# Mutating a minibinder against a fimbrial assembly membrane protein

The target is a fimbrial assembly membrane protein from Bdellovibrionales.

Target sequence: MFFKSKKVIGLDIGSSSIKLAEMDVSGKGAQLLSFGFAPTPPNAVSGGEIVDIASVGIAIQQLINEVKTKRKIIATAMWGTAVIVKKITIPKMDRKLIKDQIRFEAEQYIPFDINNISLAHHILNSSASPDAMDILLIAAQNELVTQYTQVIEVSGLTCGVLDVSGFALANAFELNYGKIPGEVIGILNFGASITNFVVLQNGEVIFCRDIPVGGANYTNEIHKAMGVTVAEAEALKLSAISRREVPDEVHSIISATNEAVTEEIRSSLDFLSATTNGLVLSRCFYTGGSSATSGLVETVSRVTGIMMEPFNPFLRVKANPKKFSPEYLDQISSFAGVVTGLALREQGDAT

Starting binder: SLSQNVYFDGVNPEFERELRALVREFRRLALEGDEEGFERLMRAIAREDGLDDEEYRRMRRKMRRLYRKARREGLSDEEVRDEIMEIRREMNR

Co-folded model of the target and the binder:
Amino acid sequence: MFFKSKKVIGLDIGSSSIKLAEMDVSGKGAQLLSFGFAPTPPNAVSGGEIVDIASVGIAIQQLINEVKTKRKIIATAMWGTAVIVKKITIPKMDRKLIKDQIRFEAEQYIPFDINNISLAHHILNSSASPDAMDILLIAAQNELVTQYTQVIEVSGLTCGVLDVSGFALANAFELNYGKIPGEVIGILNFGASITNFVVLQNGEVIFCRDIPVGGANYTNEIHKAMGVTVAEAEALKLSAISRREVPDEVHSIISATNEAVTEEIRSSLDFLSATTNGLVLSRCFYTGGSSATSGLVETVSRVTGIMMEPFNPFLRVKANPKKFSPEYLDQISSFAGVVTGLALREQGDAT
Amino acid sequence: SLSQNVYFDGVNPEFERELRALVREFRRLALEGDEEGFERLMRAIAREDGLDDEEYRRMRRKMRRLYRKARREGLSDEEVRDEIMEIRREMNR
């Protein structure tokens, strides 16, 4: 199927869980067809690297079998510090010259051996002047790309799209909220090991960074302060989030950790300001499995002064109520942002 | 369609192989002026893609315009590839 784009299975490979979604997108809107999730095999994904390809491949295969799909094409995403996203400005030029110019820019600014990198680019609609064009340069080492394509291949599937989690989040946002002209909008996705931070200006991504804080920060502080195992610390954290009775020390540790996580977010906002000539967010949307941590969003809003709003990845998504109860949709919505954006992709939808 | 689509080349070697084959065959047909070959290729694509009559006519019209351009201007493989991908984007808009 060459001129009709092939539909994909969205697959979000996180450090704590693997998420799978299928979407049907038409002129009438988007419909959720399937959703699945499973624990990531322990220590198999670290810092965005898939260090145990075989075990992750088995987990993916099991999820695919559970949803009984006929689709064979995967859209997945890289994340972590091995993925570089940089906005550059180049002279306006013919499309056939852009690839060479981007390769030149990568050699100048990205500390990778040019023979070992994979490049992607995204041309922005806005520019600094009428004789220039703004481009997002996206770079990853070939080794990282291979880990993701290989894990899909050992699962018995085809990797048709390799994306970046921040861009998938931005697509999920655009589906549900549209492009919002005249605003600088943040998206924070609070994950297990990292928090994705994406900034949209006039509906386009202009900044994308992964902040090295997430749910594991809480677990580690409880483990350390109370002398319990990591597994016991995780259980205490989850009990506190579910409003079950826990020792008062757990609440104190969570509150202190909220302040530390928020400082890392504030530092990333300072970096945004420094690299964008003073851009400031007007609003920030939040999601992620760790976003429900008691007091976290309130602490971020208080310390940064930014209005925080929940991101609903299913706001404009239809779902068969016989298959997806409202309660189930509420349950999965907090960790479905990236996988929803991936499920909206199609093989060859960017060149 | 959505605005923030990222794609790394070479990720899907089967798709890339199919695209190269299509580009090479289409360009050969155009440069040789093989009208029957062009029509056979268009029908084969429509069958494989499951295009309805409206989609087929739209695809065929865009591809015929490219066929004439490739003959007239002697387009390279890369130029034909870029134009085919643009037609693909238009077909999915």
């Amino acid at each position: 199927m060459f001129f009709k784009s092939k539909k994909v299975i969205g697959l979000d490979i996180g450090s704590s869980s693997i998420k799978l979604a299928e979407m049907d997108v038409s002129g009438k809107g988007a419909q959720l067809l399937s959703f699945g999730f499973a624990p990531t095999p322990p220590n198999a994904v670290s810092g965005g690297e898939i260090v145990d390809i075989a075990s992750v491949g088995i987990a993916i295969q099991q999820l695919i079998n559970e949803v009984k799909t006929k689709r064979k094409i995967i859209a997945t995403a890289m994340w972590g510090t091995a993925v570089i996203v940089k906005k550059i400005t180049i002279p306006k030029m013919d499309r056939k010259l852009i690839k060479d110019q981007i390769r030149f820019e990568a050699e100048q600014y990205i500390p990778f051996d040019i023979n070992n990198i994979s490049l992607a680019h995204h041309i922005l609609n806005s520019s600094a002047s009428p004789d220039a064009m703004d481009i997002l340069l996206i770079a990853a080492q070939n080794e990282l790309v291979t880990q993701y394509t290989q894990v899909i291949e050992v699962s018995g599937l085809t990797c048709g799209v390799l994306d970046v989690s921040g861009f998938a989040l931005a697509n999920a946002f655009e589906l549900n909220y549209g492009k919002i002209p005249g605003e600088v909008i943040g998206i924070l996705n609070f994950g297990a090991s990292i928090t994705n931070f994406v900034v949209l200006q006039n509906g386009e991504v202009i900044f994308c960074r992964d902040i090295p804080v997430g749910g594991a920060n809480y677990t580690n502080e409880i483990h350390k302060a109370m002398g319990v195992t990591v597994a016991e610390a995780e259980a205490l954290k989850l009990s506190a989030i579910s409003r079950r009775e826990v020792p008062d020390e757990v609440h104190s540790i969570i509150s202190a950790t909220n302040e530390a996580v928020t400082e890392e977010i504030r530092s990333s906002l300072d970096f945004l300001s420094a690299t964008t000539n003073g851009l400031v967010l007007s609003r920030c949307f939040y999601t992620g499995g760790s976003s429900a941590t008691s007091g976290l969003v309130e602490t971020v809003s208080r310390v940064t002064g930014i209005m925080m709003e929940p991101f609903n990845p299913f706001l404009r998504v239809k779902a068969n109520p016989k298959k997806f109860s409202p309660e189930y949709l509420d349950q999965i919505s907090s960790f479905a942002g990236v996988v929803t954006g991936l499920a909206l992709r199609e093989q060859g939808d960017a060149t | 369609s959505l605005s923030q689509n990222v794609y790394f080349d070479g990720v899907n070697p089967e798709f890339e192989r199919e695209l190269r084959a299509l580009v090479r065959e289409f360009r050969r047909l155009a440069l040789e002026g093989d009208e029957e070959g062009f029509e056979r290729l268009m029908r084969a694509i429509a069958r494989e893609d499951g295009l309805d009559d409206e989609e087929y006519r739209r695809m065929r019209r865009k591809m015929r315009r490219l066929y004439r351009k490739a003959r007239r201007e002697g387009l390279s493989d890369e130029e034909v590839r870029d134009e085919i991908m643009e037609i693909r984007r238009e077909m999915n808009r």

Every structure and outcome here is computed, and none comes from a binding measurement.

## Variant 1: Phe8Met/Glu14Leu

Problem: What happens when the starting binder, our baseline, takes Phe8Met in its N-terminal loop and Glu14Leu in helix 1?

Solution: Predicted binding is weaker, and the binder cannot be placed reliably. Phe8 lies against a largely nonpolar target patch including Met78, Leu119, Ala120 and Ile138, while Glu14 has no steady contact. Losing the ring is the likelier cause, though neither mutation is isolated.

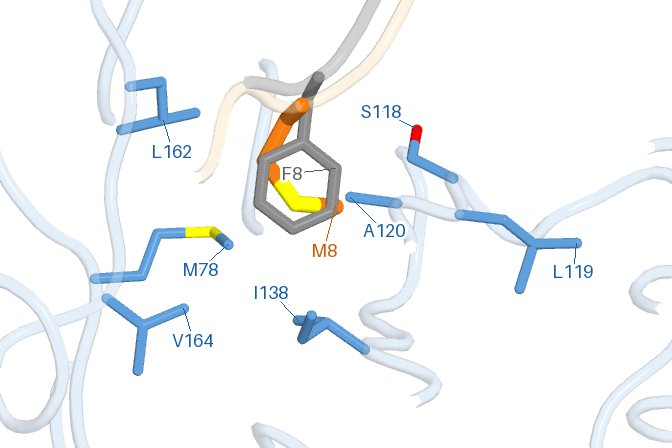
Phe8Met, with the old side chain gray, the new one orange, and target residues including Met78, Leu119 and Ile138 blue. Dashes in these pictures mark polar contacts in a single prediction; a bond that most other predictions lack is treated as absent in the text.

## Variant 2: Glu14Met/Arg88Glu

Problem: How does Glu14Met fare alongside Arg88Glu, a charge reversal in helix 4?

Solution: Computed binding goes down, with no trustworthy pose. In the baseline, Arg88 hydrogen-bonds to target Ser5 and the backbone of Phe2, Gln347 and Gly348. Glutamate cannot donate such bonds, which may explain the drop.

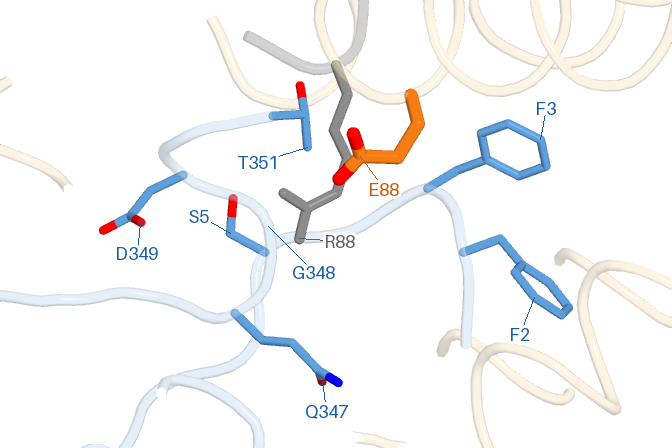
Arg88Glu near target Phe2, Ser5, Gln347 and Gly348.

## Variant 3: Gln4Phe/Leu51Phe

Problem: What comes of adding aromatic rings to two loops with Gln4Phe/Leu51Phe?

Solution: Predicted binding is improved, and this variant becomes the baseline. Phe4 gives up glutamine's hydrogen bonds to the backbone of target Gly203 and Val205, but still rests on Val205 and adds His122 and Glu204. Phe51 reaches target Phe3 as well as Lys4. Either ring could help by burying more surface.

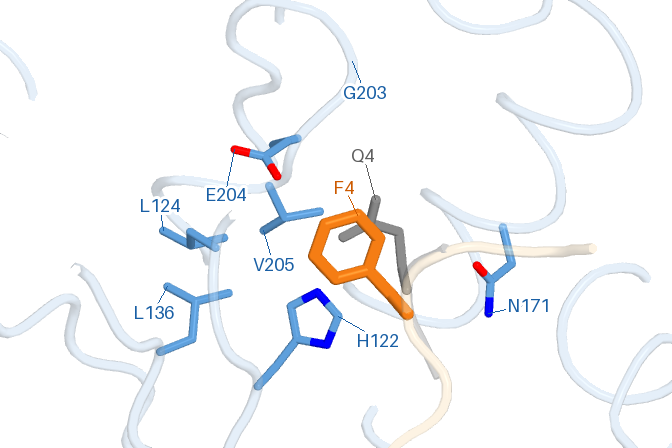
Gln4Phe beside target His122, Asn171 and Val205.

## Variant 4: Asn5Gly/Asn12Asp

Problem: What is the effect of replacing two loop asparagines through Asn5Gly/Asn12Asp?

Solution: Computed binding goes up, so both mutations join the baseline. Gly5 loses asparagine's hydrogen bonds to target Asn171 and Arg345, but its backbone bonds to His122, perhaps because glycine lets the loop settle differently. Asp12 keeps the same contacts with target Gly160 and Gln347. The two contributions cannot be separated.

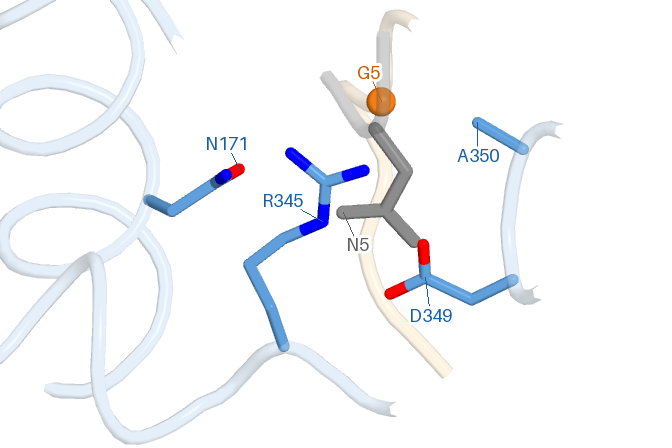
Asn5Gly with target Asn171, Arg345 and Asp349.

## Variant 5: Phe8Leu/Glu55Asp

Problem: How does the binder respond to smaller side chains, Phe8Leu in the loop and Glu55Asp in helix 3?

Solution: Predicted binding is much weaker. Leu8 picks up target Leu162 but loses Met78, Leu119 and Ile138, suggesting that it fills the patch poorly. Asp55 keeps the charge yet loses the salt bridge to target Lys4, probably for lack of reach.

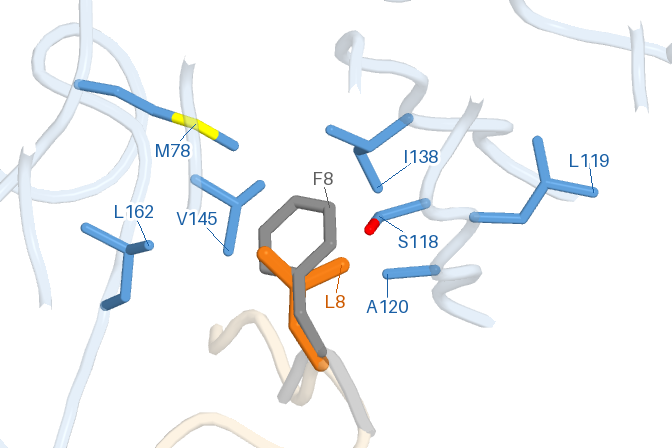
Phe8Leu among target Met78, Ala120, Ile138 and Leu162.

## Variant 6: Phe4Tyr/Phe15Tyr

Problem: Phe4Tyr/Phe15Tyr adds hydroxyls to rings in the loop and helix 1. What follows?

Solution: Predicted binding is reduced. Tyr4 gains a hydrogen bond to the backbone of target Val205 but leaves the nonpolar Leu136 and Phe167, while Tyr15 keeps its neighbors. Stripping water from either hydroxyl may cost more than the new bond repays.

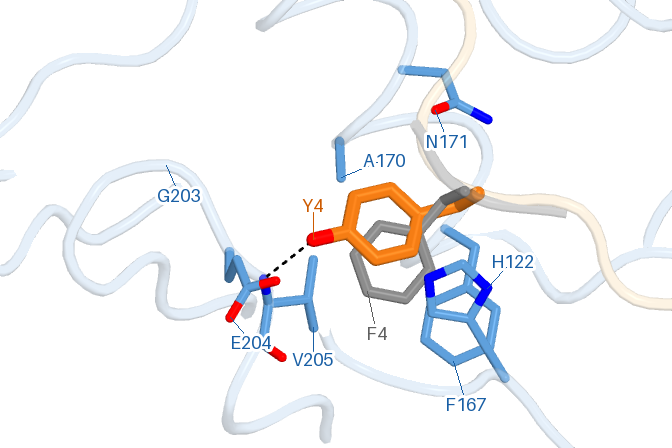
Phe4Tyr near target His122, Phe167 and Val205.

## Variant 7: Asp12Gln/Glu18Arg

Problem: What if two acids are replaced, by Asp12Gln in the loop and Glu18Arg in helix 1?

Solution: Computed binding goes down sharply. Gln12 still meets target Gly160 and Gln347, even adding a bond to the Gly160 backbone. Arg18 rests on target Met1, whereas glutamate only grazes Phe2. These contacts do not explain the drop, although elsewhere binder Ser3 and Arg88 lose hydrogen bonds.

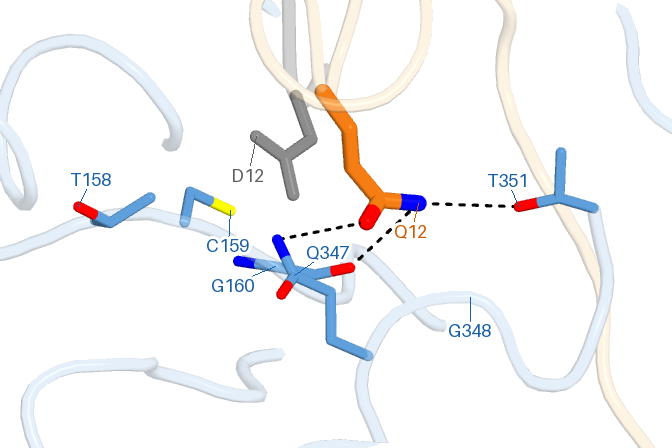
Asp12Gln beside target Gly160 and Gln347.

## Variant 8: Phe15Asp/Met63Leu

Problem: What results from Phe15Asp in helix 1 together with Met63Leu in helix 3?

Solution: Predicted binding is greatly reduced, and no dependable complex emerges. In the baseline, Phe15 lies against target Phe2, Gln347, Gly348 and Thr351, bridging both ends of that chain, while Met63 touches target Phe3. Replacing the ring with a charge is probably the more disruptive change.

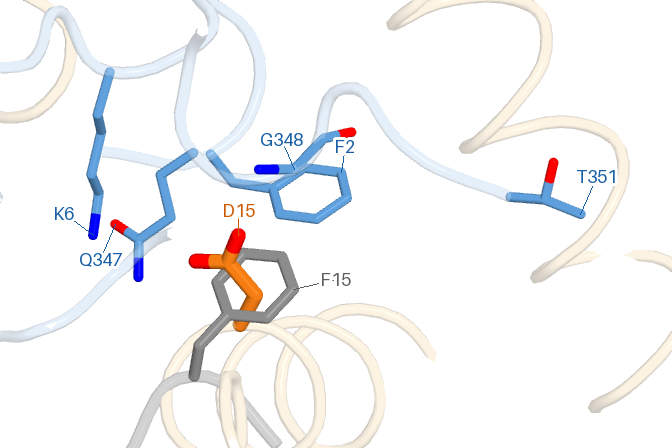
Phe15Asp with target Phe2, Gln347 and Thr351.

## Variant 9: Val6Ile/Tyr7Glu

Problem: How do the neighboring loop mutations Val6Ile/Tyr7Glu compare with the baseline?

Solution: They give weaker predicted binding. Ile6 trades target Asp163 for Ala120 and Ile138, while Glu7 keeps target Ala350 but loses Thr351. Binder Ser3 and Gly5 also lose their backbone bonds to target His122, so the loop may sit less securely.

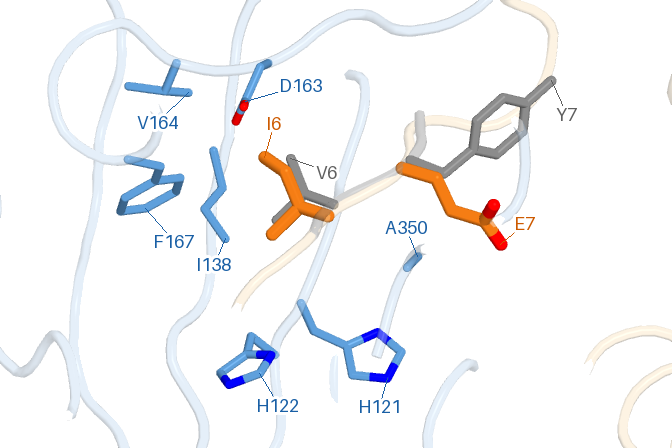
Val6Ile/Tyr7Glu near target Ile138, Phe167 and Ala350.

## Variant 10: Asp12Asn/Phe51Glu

Problem: What happens when Asp12Asn restores the starting residue and Phe51Glu puts an acid between helices 2 and 3?

Solution: Computed binding goes down. Asn12 lacks aspartate's hydrogen bond to target Gln347, and Glu51 loses the ring's contacts with target Phe3 and Lys4. Either loss could matter, and the new acid forms no steady salt bridge with that lysine.

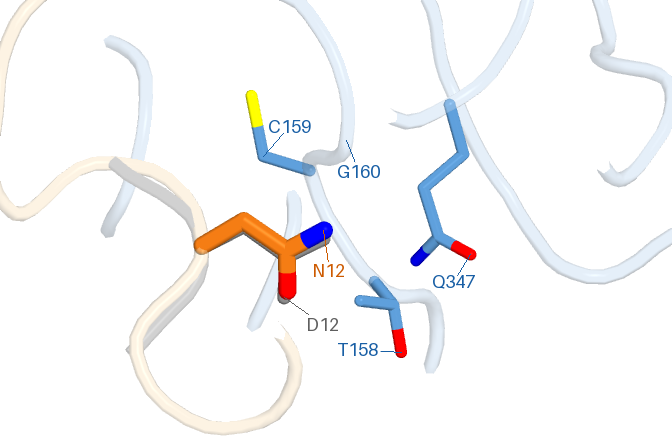
Asp12Asn beside target Gly160 and Gln347.

## Variant 11: Ser3Lys/Tyr7Leu

Problem: Ser3Lys/Tyr7Leu adds a charge to the N-terminal loop and removes a ring. What is the result?

Solution: Predicted binding is far weaker. Lys3 forms a salt bridge with target Glu346 but gives up serine's hydrogen bonds to His122, Glu174 and Lys179, and binder Leu2 leaves target Asn171 and Leu344. Leu7 keeps tyrosine's partners, so a displaced loop tip seems the likelier cause.

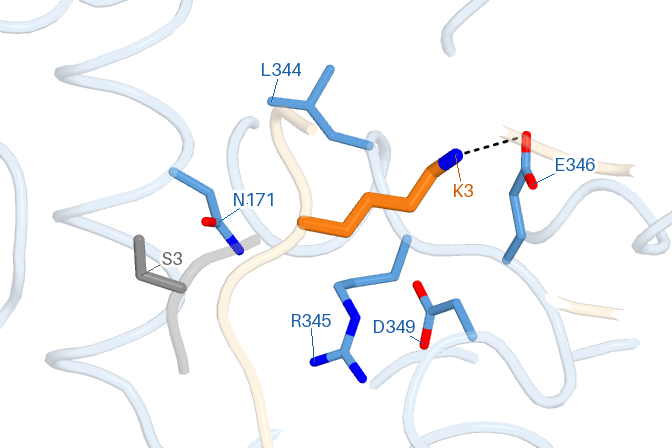
Ser3Lys near target Arg345, Glu346 and Asp349, with the old binder laid onto the new pose.

## Variant 12: Phe15Tyr/Glu48Gln

Problem: How does Phe15Tyr fare when paired with Glu48Gln in helix 2?

Solution: Predicted binding is reduced. Tyr15 keeps the same neighbors, and Gln48 retains its backbone bond to target Met1 while adding packing there. As in variant 6, binder Leu22 loses target Phe3, hinting that the hydroxyl at position 15 disturbs how helix 1 sits.

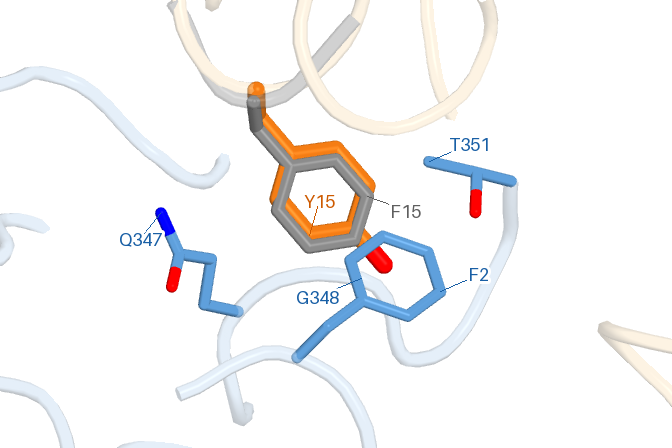
Phe15Tyr among target Phe2, Gln347 and Thr351.

## Variant 13: Glu48Met/Ile87Tyr

Problem: What do Glu48Met and a bulkier helix 4 residue, Ile87Tyr, do together?

Solution: Predicted binding is essentially unchanged, and the baseline stays. Met48 loses the backbone bond to target Met1, while Tyr87 covers target Phe3 as isoleucine does. That target ring gains binder Met91 and loses Met63, possibly an even trade.

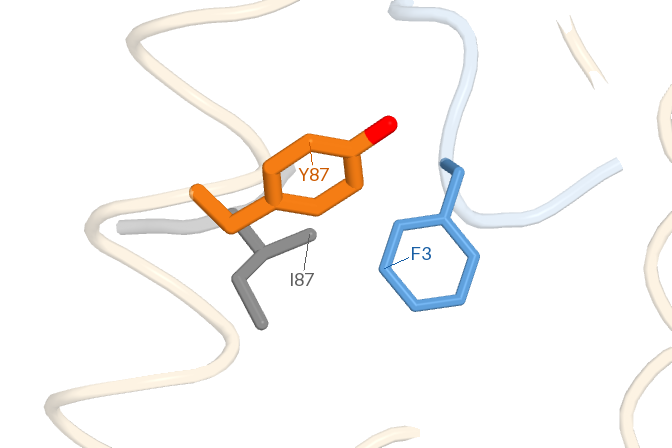
Ile87Tyr beside target Phe3.

## Variant 14: Leu2Thr/Val11Ser

Problem: What if the loop takes small polar residues through Leu2Thr/Val11Ser?

Solution: Computed binding goes down steeply. Thr2 meets target Glu174 instead of Asn171 and Leu344. Ser11 only brushes target Thr149, Cys159 and Leu162, where valine nestles. The loop's backbone bonds to target His122 also disappear, suggesting that one or both nonpolar residues hold it in place.

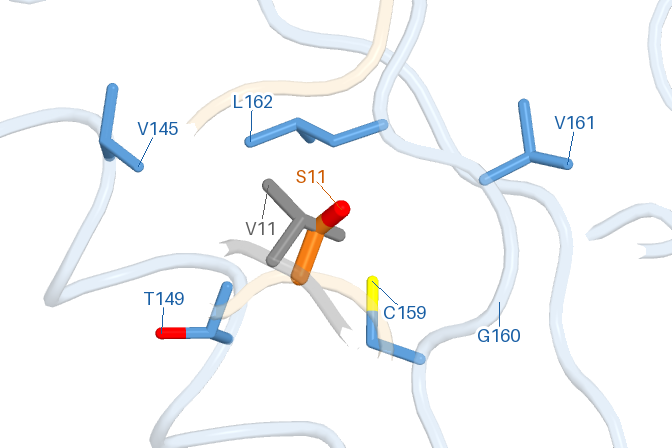
Val11Ser near target Thr149, Cys159 and Leu162.

## Variant 15: Val6Ile/Glu48Ala

Problem: How does Val6Ile behave with Glu48Ala as its partner?

Solution: Computed binding stays about level, and neither mutation is kept. Ile6 adds target Ala120 and Ile138, while Ala48 loses the backbone bond to target Met1. Unless these effects cancel, isoleucine is tolerated, which points to Tyr7Glu as the liability in variant 9.

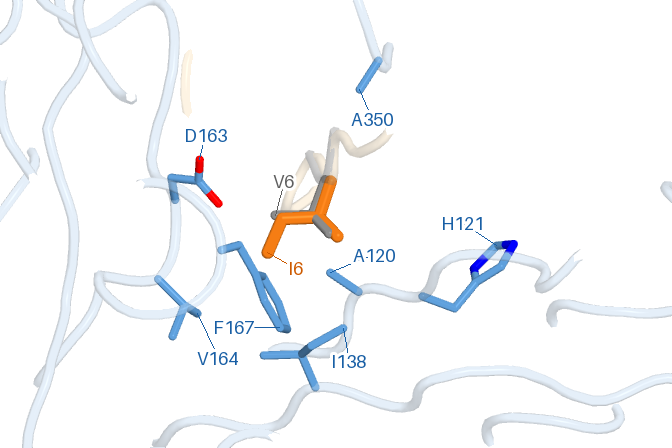
Val6Ile among target Ala120, Ile138 and Phe167.

## Variant 16: Gly5Phe/Glu79Tyr

Problem: What comes of new rings in the loop and helix 4, through Gly5Phe/Glu79Tyr?

Solution: Predicted binding is weaker. Glu79 only skims target Lys96, and Tyr79 finds no steady partner. Phe5 keeps the backbone bond to target His122 and leans on Arg345, Asp349 and Ala350, as the earlier asparagine does. The contacts show no clear cause, but a side chain here may constrain the loop.

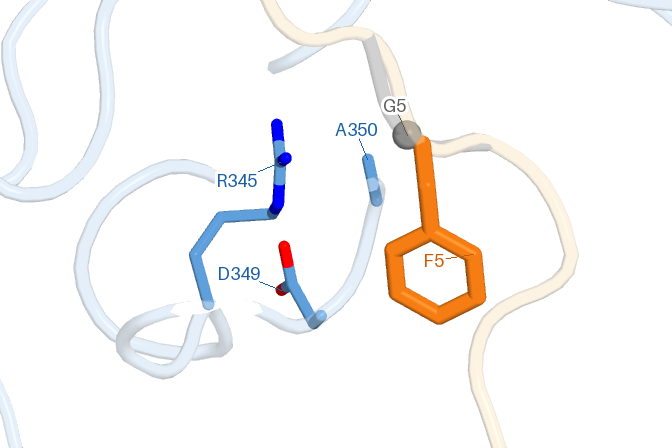
Gly5Phe with target Arg345, Asp349 and Ala350.

## The final design and what the target wants

The best design is variant 4, carrying Gln4Phe/Asn5Gly/Asn12Asp/Leu51Phe. Its predicted binding is far stronger than the starting binder's, and its interface is modelled with confidence.

Final binder: SLSFGVYFDGVDPEFERELRALVREFRRLALEGDEEGFERLMRAIAREDGFDDEEYRRMRRKMRRLYRKARREGLSDEEVRDEIMEIRREMNR

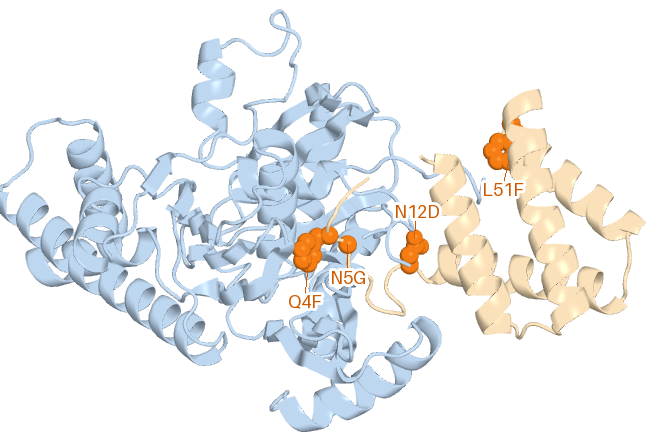
The final complex, with the target pale blue, the binder pale orange and the mutated side chains as orange spheres.

In the binder's N-terminal loop, the predictions favor phenylalanine at 4 and 8 and nonpolar side chains at 2, 6 and 11. They also favor serine at 3 for its hydrogen bonds, glycine at 5, tyrosine at 7 and aspartate at 12.

The helical body is predicted to do best when it encloses target Phe2 and Phe3 with nonpolar residues, including binder Phe15 and Phe51. Binder Glu55 pairs with target Lys4, and Arg88 bonds to both ends of the target chain. Binder positions 48 and 87 appear more tolerant.

Because the mutations come in pairs, these preferences are inferences. The predictions favor keeping hydroxyls off the binder's rings at 4 and 15, avoiding acids at 7, 15, 51 and 88, and neither shrinking residues 8 and 55 nor enlarging residues 3 and 5.